# Substitutions in a minibinder for a PNT domain-containing protein

The target is a PNT domain-containing protein from Neoptera, possibly just one domain of it.

Target sequence: MQLTMGVQTELRSWEWRTCLPPCPEPELPKDPRCWSRSDVAAWLHFMAMVHHLRVPLDRFLFNGKALCLMSMDMFLGRVPLGGKLLYKDFQIRLGRAMYSSC

Starting minibinder: SREEIIKEFKKLQKFFEEKFEAFDEAIKESKGISRELIEEMAEEFDDEFDEKFDEFWEEAKNQ

A model of the two together, with the target as the first chain:
Amino acid sequence: MQLTMGVQTELRSWEWRTCLPPCPEPELPKDPRCWSRSDVAAWLHFMAMVHHLRVPLDRFLFNGKALCLMSMDMFLGRVPLGGKLLYKDFQIRLGRAMYSSC
Amino acid sequence: SREEIIKEFKKLQKFFEEKFEAFDEAIKESKGISRELIEEMAEEFDDEFDEKFDEFWEEAKNQ
């Protein structure tokens, strides 16, 4: 079950974004394994703003290493609408960081 | 071996799954508890995760 959401959907979102107020991306370490609890909260806030999600930030009071141990089901349990998106975004960032180290 | 690494990762996930749930219950019960105490609990939880994650990662890299 790899990426079924098309990259072209993201590109079309970028086209519309040039006509809408920008949603600033927080400055986070590229490696999510280095995220503090504050970094995790900032990431979740950003994702909630960009994707119009309701994210209970008080259910994510842990750091990036802890997030590595969260399964998709644990994300869905905390964020029923959008938890899969959060999980996948985190996994993409983690994968990029693992390759950049080598 | 790869099978041993996957097996150990699943054990670690299951161990922390219980702690994630325990932490959630503590937060739900904390509506009458100070934010200072909640943050201390979260900091100790982060420390425990960091220790166990680092131990796992070092073991996996030596495989």

Every structure and outcome here is computed, with each effect coming from a comparison of predicted interfaces rather than a measurement.

Mutant 1. My guess from the predictions is that E17K+I27V+F45L strengthens binding over the starting design. On the binder's first helix, K17 rests against target M74, which E17 only grazed, and V27 settles against target D58, where I27 had just a faint touch on D58 and L61. On the second helix, L45 keeps the contact that F45 made with target F62. The first helix may sit more snugly, but no single substitution can take the credit. All three carry forward in what is now the current lead.

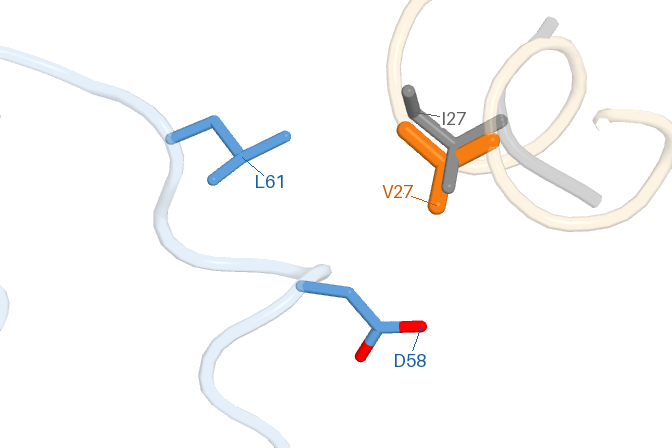
The binder's I27V beside target D58 and L61, with the old side chain in gray, the new one in orange and target residues in blue. Here and below, any dashes link polar atoms that lie close in one sampled model; the description keeps to bonds found in a majority of the models.

Mutant 2. Predicted affinity for V27S+A42L+D50K falls sharply. In the current lead, binder V27 meets target D58, A42 meets target R37, and D50 hydrogen-bonds to target N63 while lying against K65. The mutant has no reliable placement on the target. A lysine at 50 would put positive charge beside target K65, a plausible culprit, though the added bulk at 42 or the smaller, polar side chain at 27 could also matter.

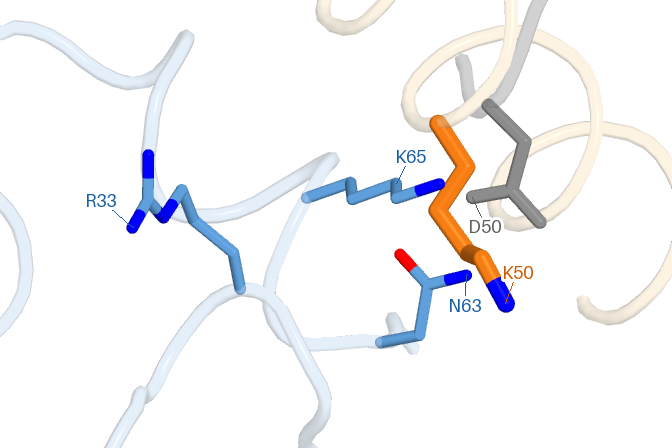
D50K, laid onto the earlier design's pose, with target R33, N63 and K65.

Mutant 3. With L12H, the binder's modelled hold on the target is much looser. L12, on the first helix, makes a hydrophobic contact with target L69, and with histidine there the docking becomes uncertain. A polar ring is probably a poor partner for that leucine, and it may also disturb the packing between the binder's helices.

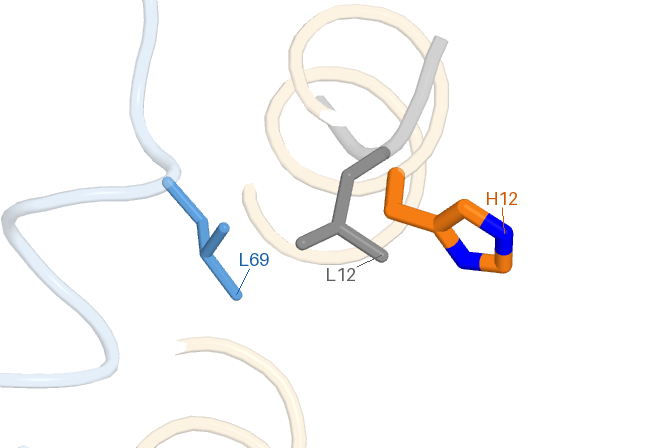
L12H, overlaid on the earlier design's pose, with target L69.

Mutant 4. For E21Q, the predicted change in binding is essentially none. Neither glutamate nor glutamine at this first-helix position keeps a consistent contact with the target. Removing the charge while preserving the shape seems to matter little in this design, and the current lead keeps E21.

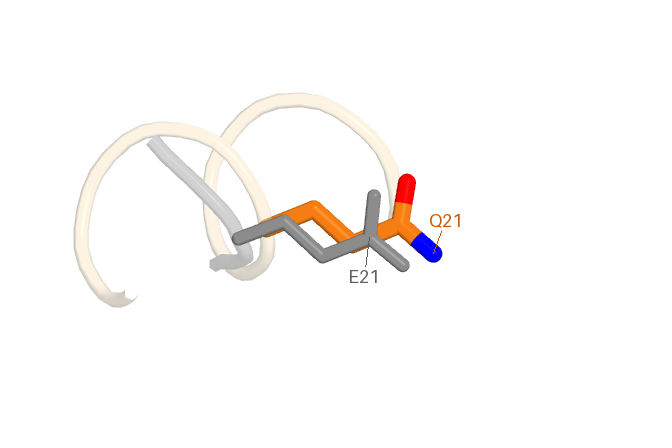
E21Q, with no target residue near enough to draw.

Mutant 5. I expect L45T to weaken binding. Binder L45 lies against the ring of target F62, and the threonine mutant cannot be placed with confidence. Threonine is shorter, partly polar and less comfortable in a helix, so it may offer that ring less hydrophobic surface or unsettle the second helix.

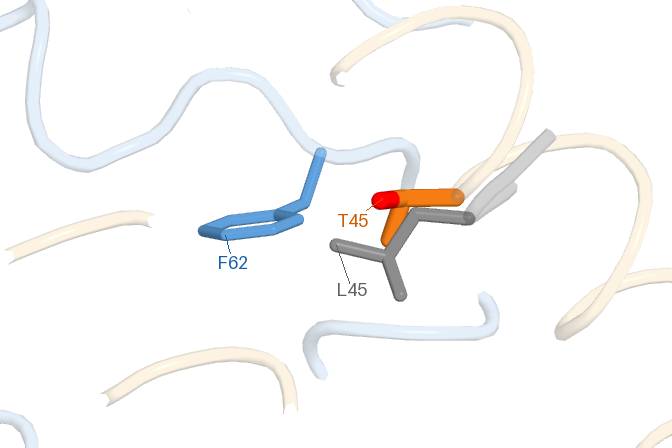
L45T next to target F62.

Mutant 6. Computed affinity goes down for E21Y. Binder E21 has no lasting partner on the target at this stage, yet tyrosine leaves the binding arrangement in doubt. The contacts don't explain this. A position that accepts glutamine need not accept a large aromatic ring.

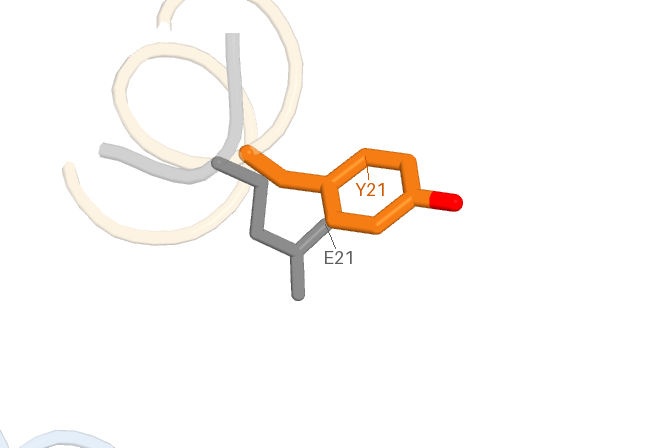
E21Y, with no target residue within drawing range.

Mutant 7. The substitution L45V gives a looser predicted grip. As with threonine, the contact between binder L45 and target F62 gives way to an unsettled complex. Valine is fully hydrophobic, so polarity alone cannot account for both results. Valine and threonine are both short and branched next to the backbone, which suggests that this site needs the reach or helix compatibility of leucine or the original phenylalanine.

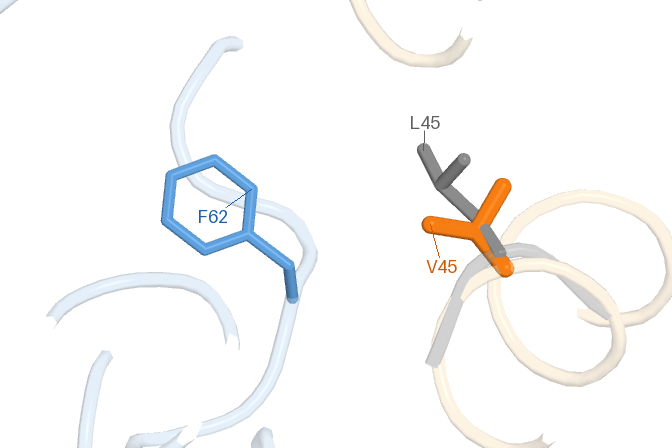
L45V next to target F62.

Mutant 8. The expected effect of F53Y on binding is a decrease. F53, on the binder's second helix, nestles among target R33, K65 and C68, while the tyrosine version finds no dependable position. The only addition is a hydroxyl group. It may lack room here, or be shielded from water without gaining a hydrogen bond in return.

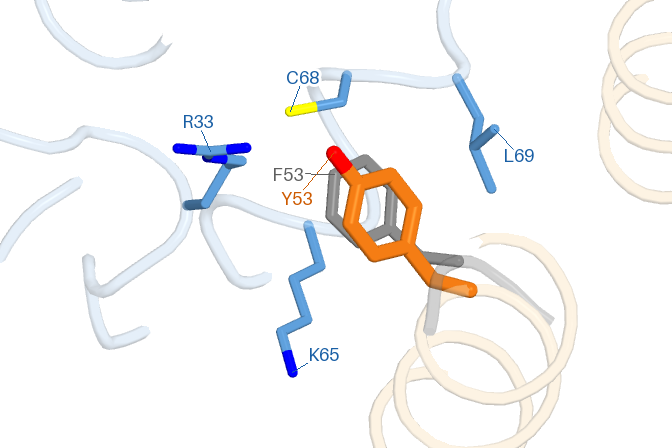
F53Y among target R33, K65, C68 and L69.

Mutant 9. Going by the predictions, F20M leaves binding about unchanged. F20, on the first helix, spans target F62, A66, L69, M70 and M74, and hydrogen-bonds to target R78 through a backbone atom. M20 keeps only F62, and binder F49 loses target L69. However, binder F16 picks up target A66, M70 and M74, so a neighbor apparently covers much of the vacated hydrophobic surface. The current lead retains F20.

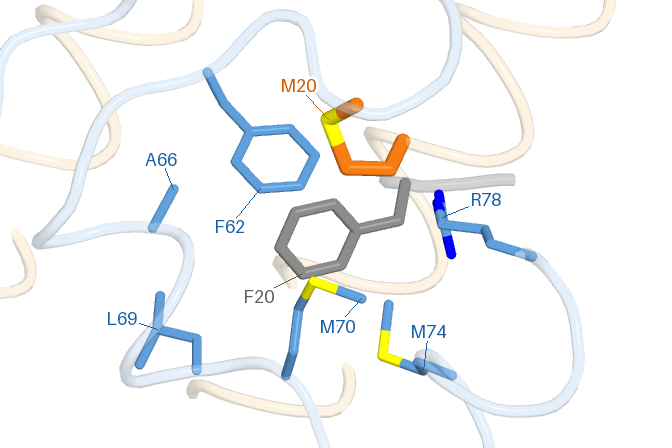
F20M with target F62, A66, L69, M70, M74 and R78.

Mutant 10. Predicted affinity for F49V rises sharply. On the second helix, F49 touched target A66 and L69, whereas V49 touches K65 and A66, and binder F53 takes up the contact with L69. Binder K28 also comes against target R59, despite their shared positive charge. A likely reading is that phenylalanine was too bulky opposite the small A66, and valine lets the surfaces fit together better. This mutant becomes the current lead.

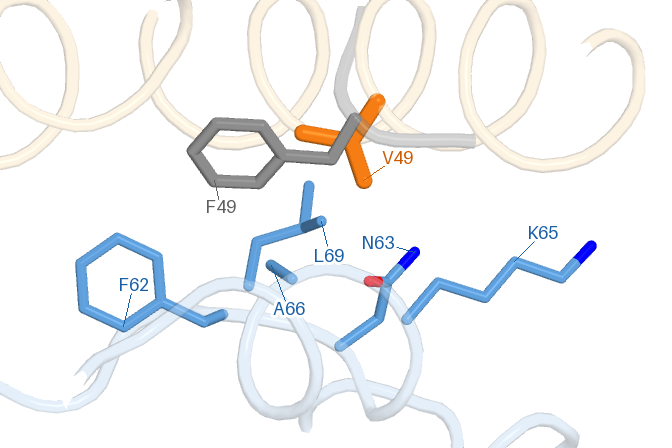
F49V with target F62, N63, K65, A66 and L69.

Mutant 11. With V49Q, the modelled hold becomes far looser. Binder V49 fits against target K65 and A66, but glutamine yields no trustworthy complex. It is longer and ends in a polar amide, which would be costly to bury against an alanine. Together with the phenylalanine result, this suggests a site for something both compact and hydrophobic.

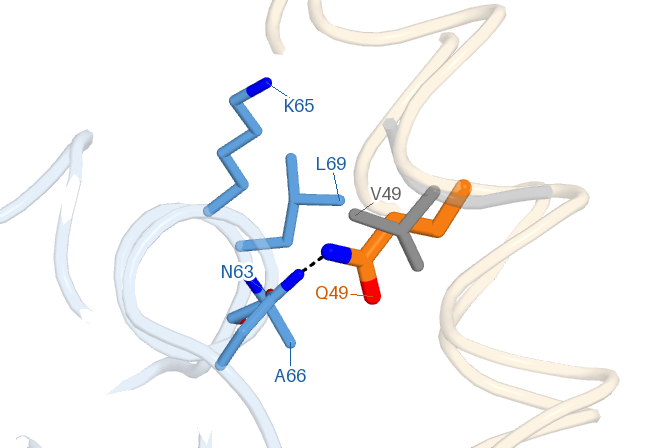
V49Q with target N63, K65, A66 and L69.

Mutant 12. For R35W, the computed change in binding is negligible. R35, on the binder's second helix, only brushes target D58 and L61, and tryptophan makes fuller contact with both. The extra surface brings no clear benefit, perhaps because it lies at the rim of the interface. The current lead keeps R35.

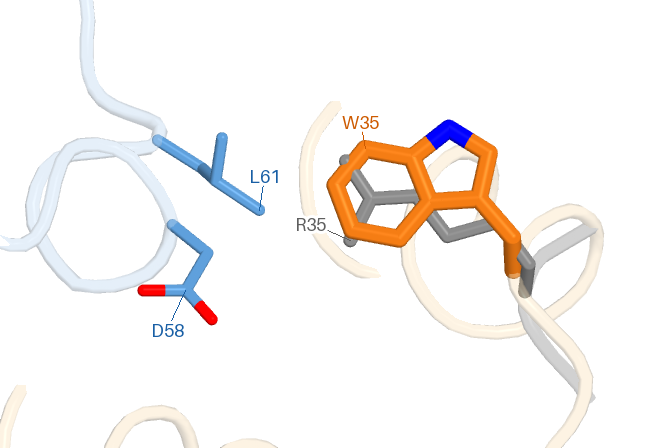
R35W beside target D58 and L61.

Mutant 13. My prediction for F9L is weaker binding. F9, early in the first helix, leans on target L69, which the smaller leucine hardly reaches. Both side chains are hydrophobic, so the loss probably comes down to size and shape, with the ring bridging a gap that leucine leaves open.

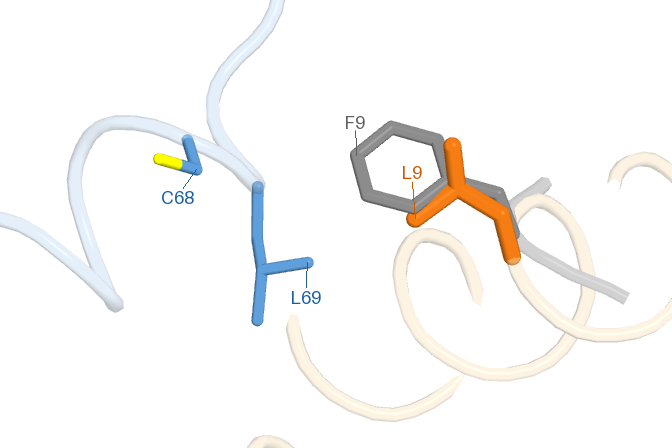
F9L near target C68 and L69.

Mutant 14. Expected affinity for K28D goes down. The substitution replaces an apparent repulsion between binder K28 and target R59 with a salt bridge. Binder D24 and V27 also gain contacts with R59, and binder A42 reaches target L61, but binder D46 loses its packing and salt bridge with target R37. The pull toward R59 may shift the binder at a cost elsewhere, so an attractive new charge pair is no guarantee of a net gain.

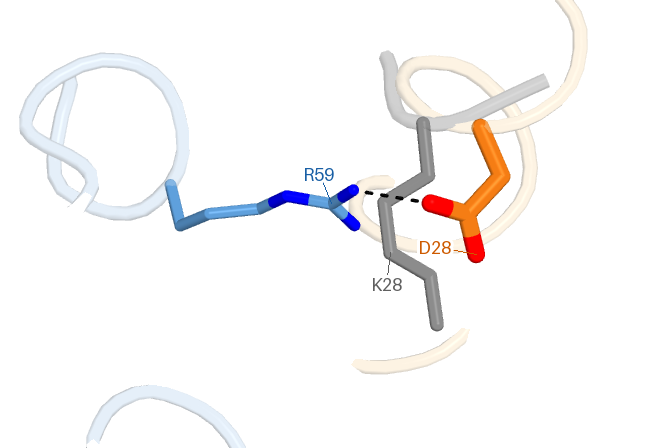
K28D facing target R59.

Mutant 15. The substitution D46N makes the predicted hold tighter. On the second helix, both side chains lie against target R37, F62 and N63 and hydrogen-bond to the N63 backbone. Asparagine gives up the salt bridge with R37 but adds a hydrogen bond to the backbone of target L61. Its amide can donate as well as accept hydrogen bonds, which probably suits this loop better than aspartate does. Binder E21 also gains target M74, and binder A42 gains L61. The mutant takes over as the current lead.

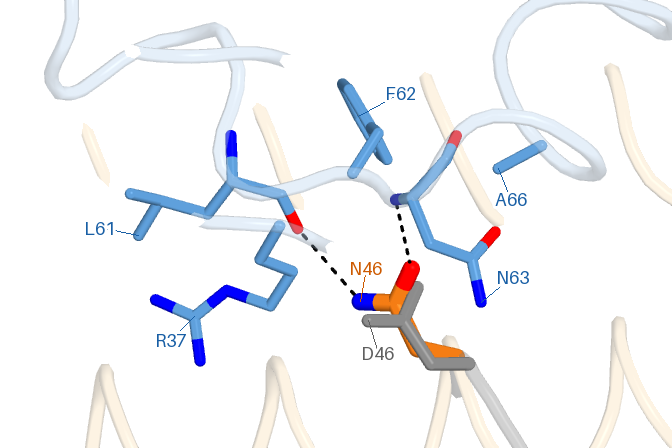
D46N with target R37, L61, F62, N63 and A66.

Mutant 16. The modelled effect of F20Q+E21D+W57M on binding is a decrease. Binder Q20 keeps target F62 and M74 but loses A66, L69 and M70. E21, which by now touches target M74 and forms a salt bridge with R78, becomes an aspartate with no stable contact, and M57 only skims target R33, where W57 rested. Binder F16 moves onto target F62, A66 and M70, but binder F23 loses L61 and F62, and D24 no longer lies against R78. Each substitution gives something up, so the blame cannot be assigned to one.

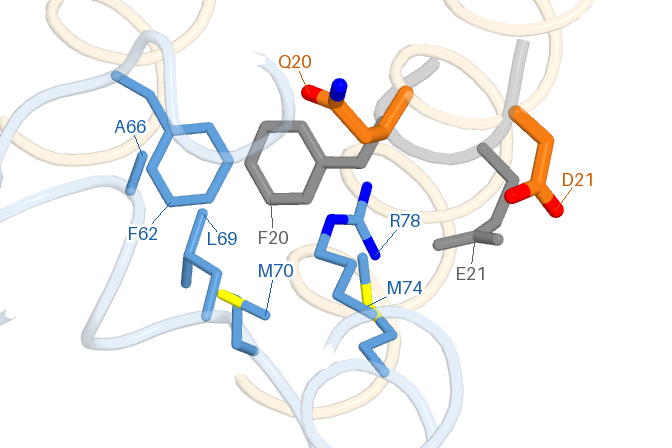
F20Q+E21D with target F62, A66, L69, M70, M74 and R78.

Mutant 17. My guess from the predictions is that F20W greatly weakens binding. Tryptophan still meets target F62, A66, M70 and M74, but loses L69. Nearby, binder E21 loses M74 and its salt bridge with target R78, and binder D24 loses its packing against R78. Since the slimmer methionine was tolerated earlier, the larger ring system probably overfills the site and pries this part of the first helix away.

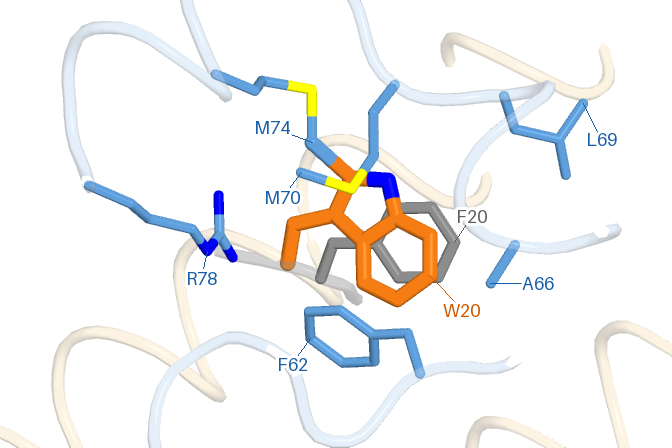
F20W with target F62, A66, L69, M70, M74 and R78.

Mutant 18. Predicted affinity for E51K stays about the same. This second-helix position has no persistent contact with the target as either glutamate or lysine, which likely explains why reversing its charge does so little. The current lead keeps E51.

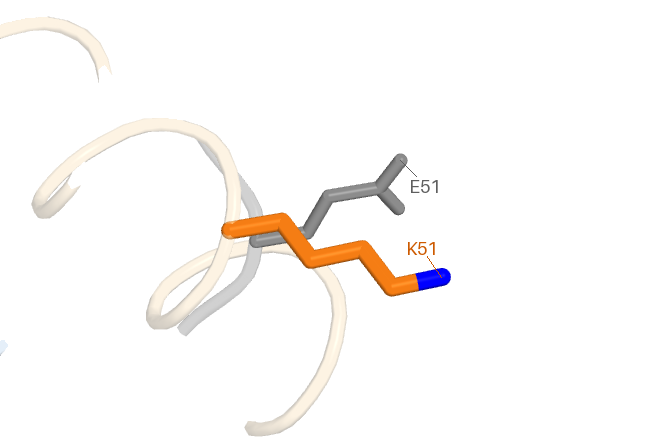
E51K, with no target residue close enough to show.

The best design overall is mutant 15, which carries E17K+I27V+F45L+D46N+F49V. It is predicted to bind far better than the starting design, with a confidently modelled interface.

Final minibinder: SREEIIKEFKKLQKFFKEKFEAFDEAVKESKGISRELIEEMAEELNDEVDEKFDEFWEEAKNQ

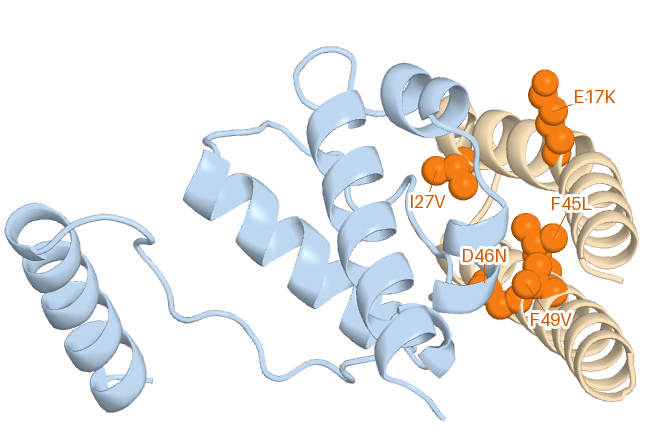
The whole final complex, with the target in pale blue, the binder in pale orange and the side chains that differ from the start as orange spheres.

The predictions favor a binder that covers the target's hydrophobic patch of F62, A66, L69, M70 and M74 with carefully sized side chains. Binder F9, L12 and F16 gather around target L69, with a ring preferred over leucine at 9 and leucine over histidine at 12. Position 20 spans the patch and suits phenylalanine, with methionine tolerated. Position 49, opposite target K65 and A66, wants a compact hydrophobic residue such as valine, the largest gain from a single substitution. Position 53 prefers phenylalanine against target R33, K65 and L69. Position 45 does better with leucine than with valine or threonine, although it is not among the final design's direct contacts.

Around that core, the predictions favor asparagine at binder position 46, where it hydrogen-bonds to the backbone of target L61 and N63, while binder D50 also bonds to N63. Acidic binder residues meet the target's positive charges: E21 with R78, D24 with R59 and R78, E39 and E43 with R37, and D54 with K65. Most of these pairs were never tested alone, and more salt bridges are not always better, as K28D and D46N show.

The choices to avoid, by these predictions, are extra bulk at binder positions 20 and 49, polar groups at 12, 49 and 53, short branched side chains at 45, leucine at 9, tyrosine at 21 and aspartate at 28. Positions 35 and 51 accept the swaps tried but show no clear gain from them.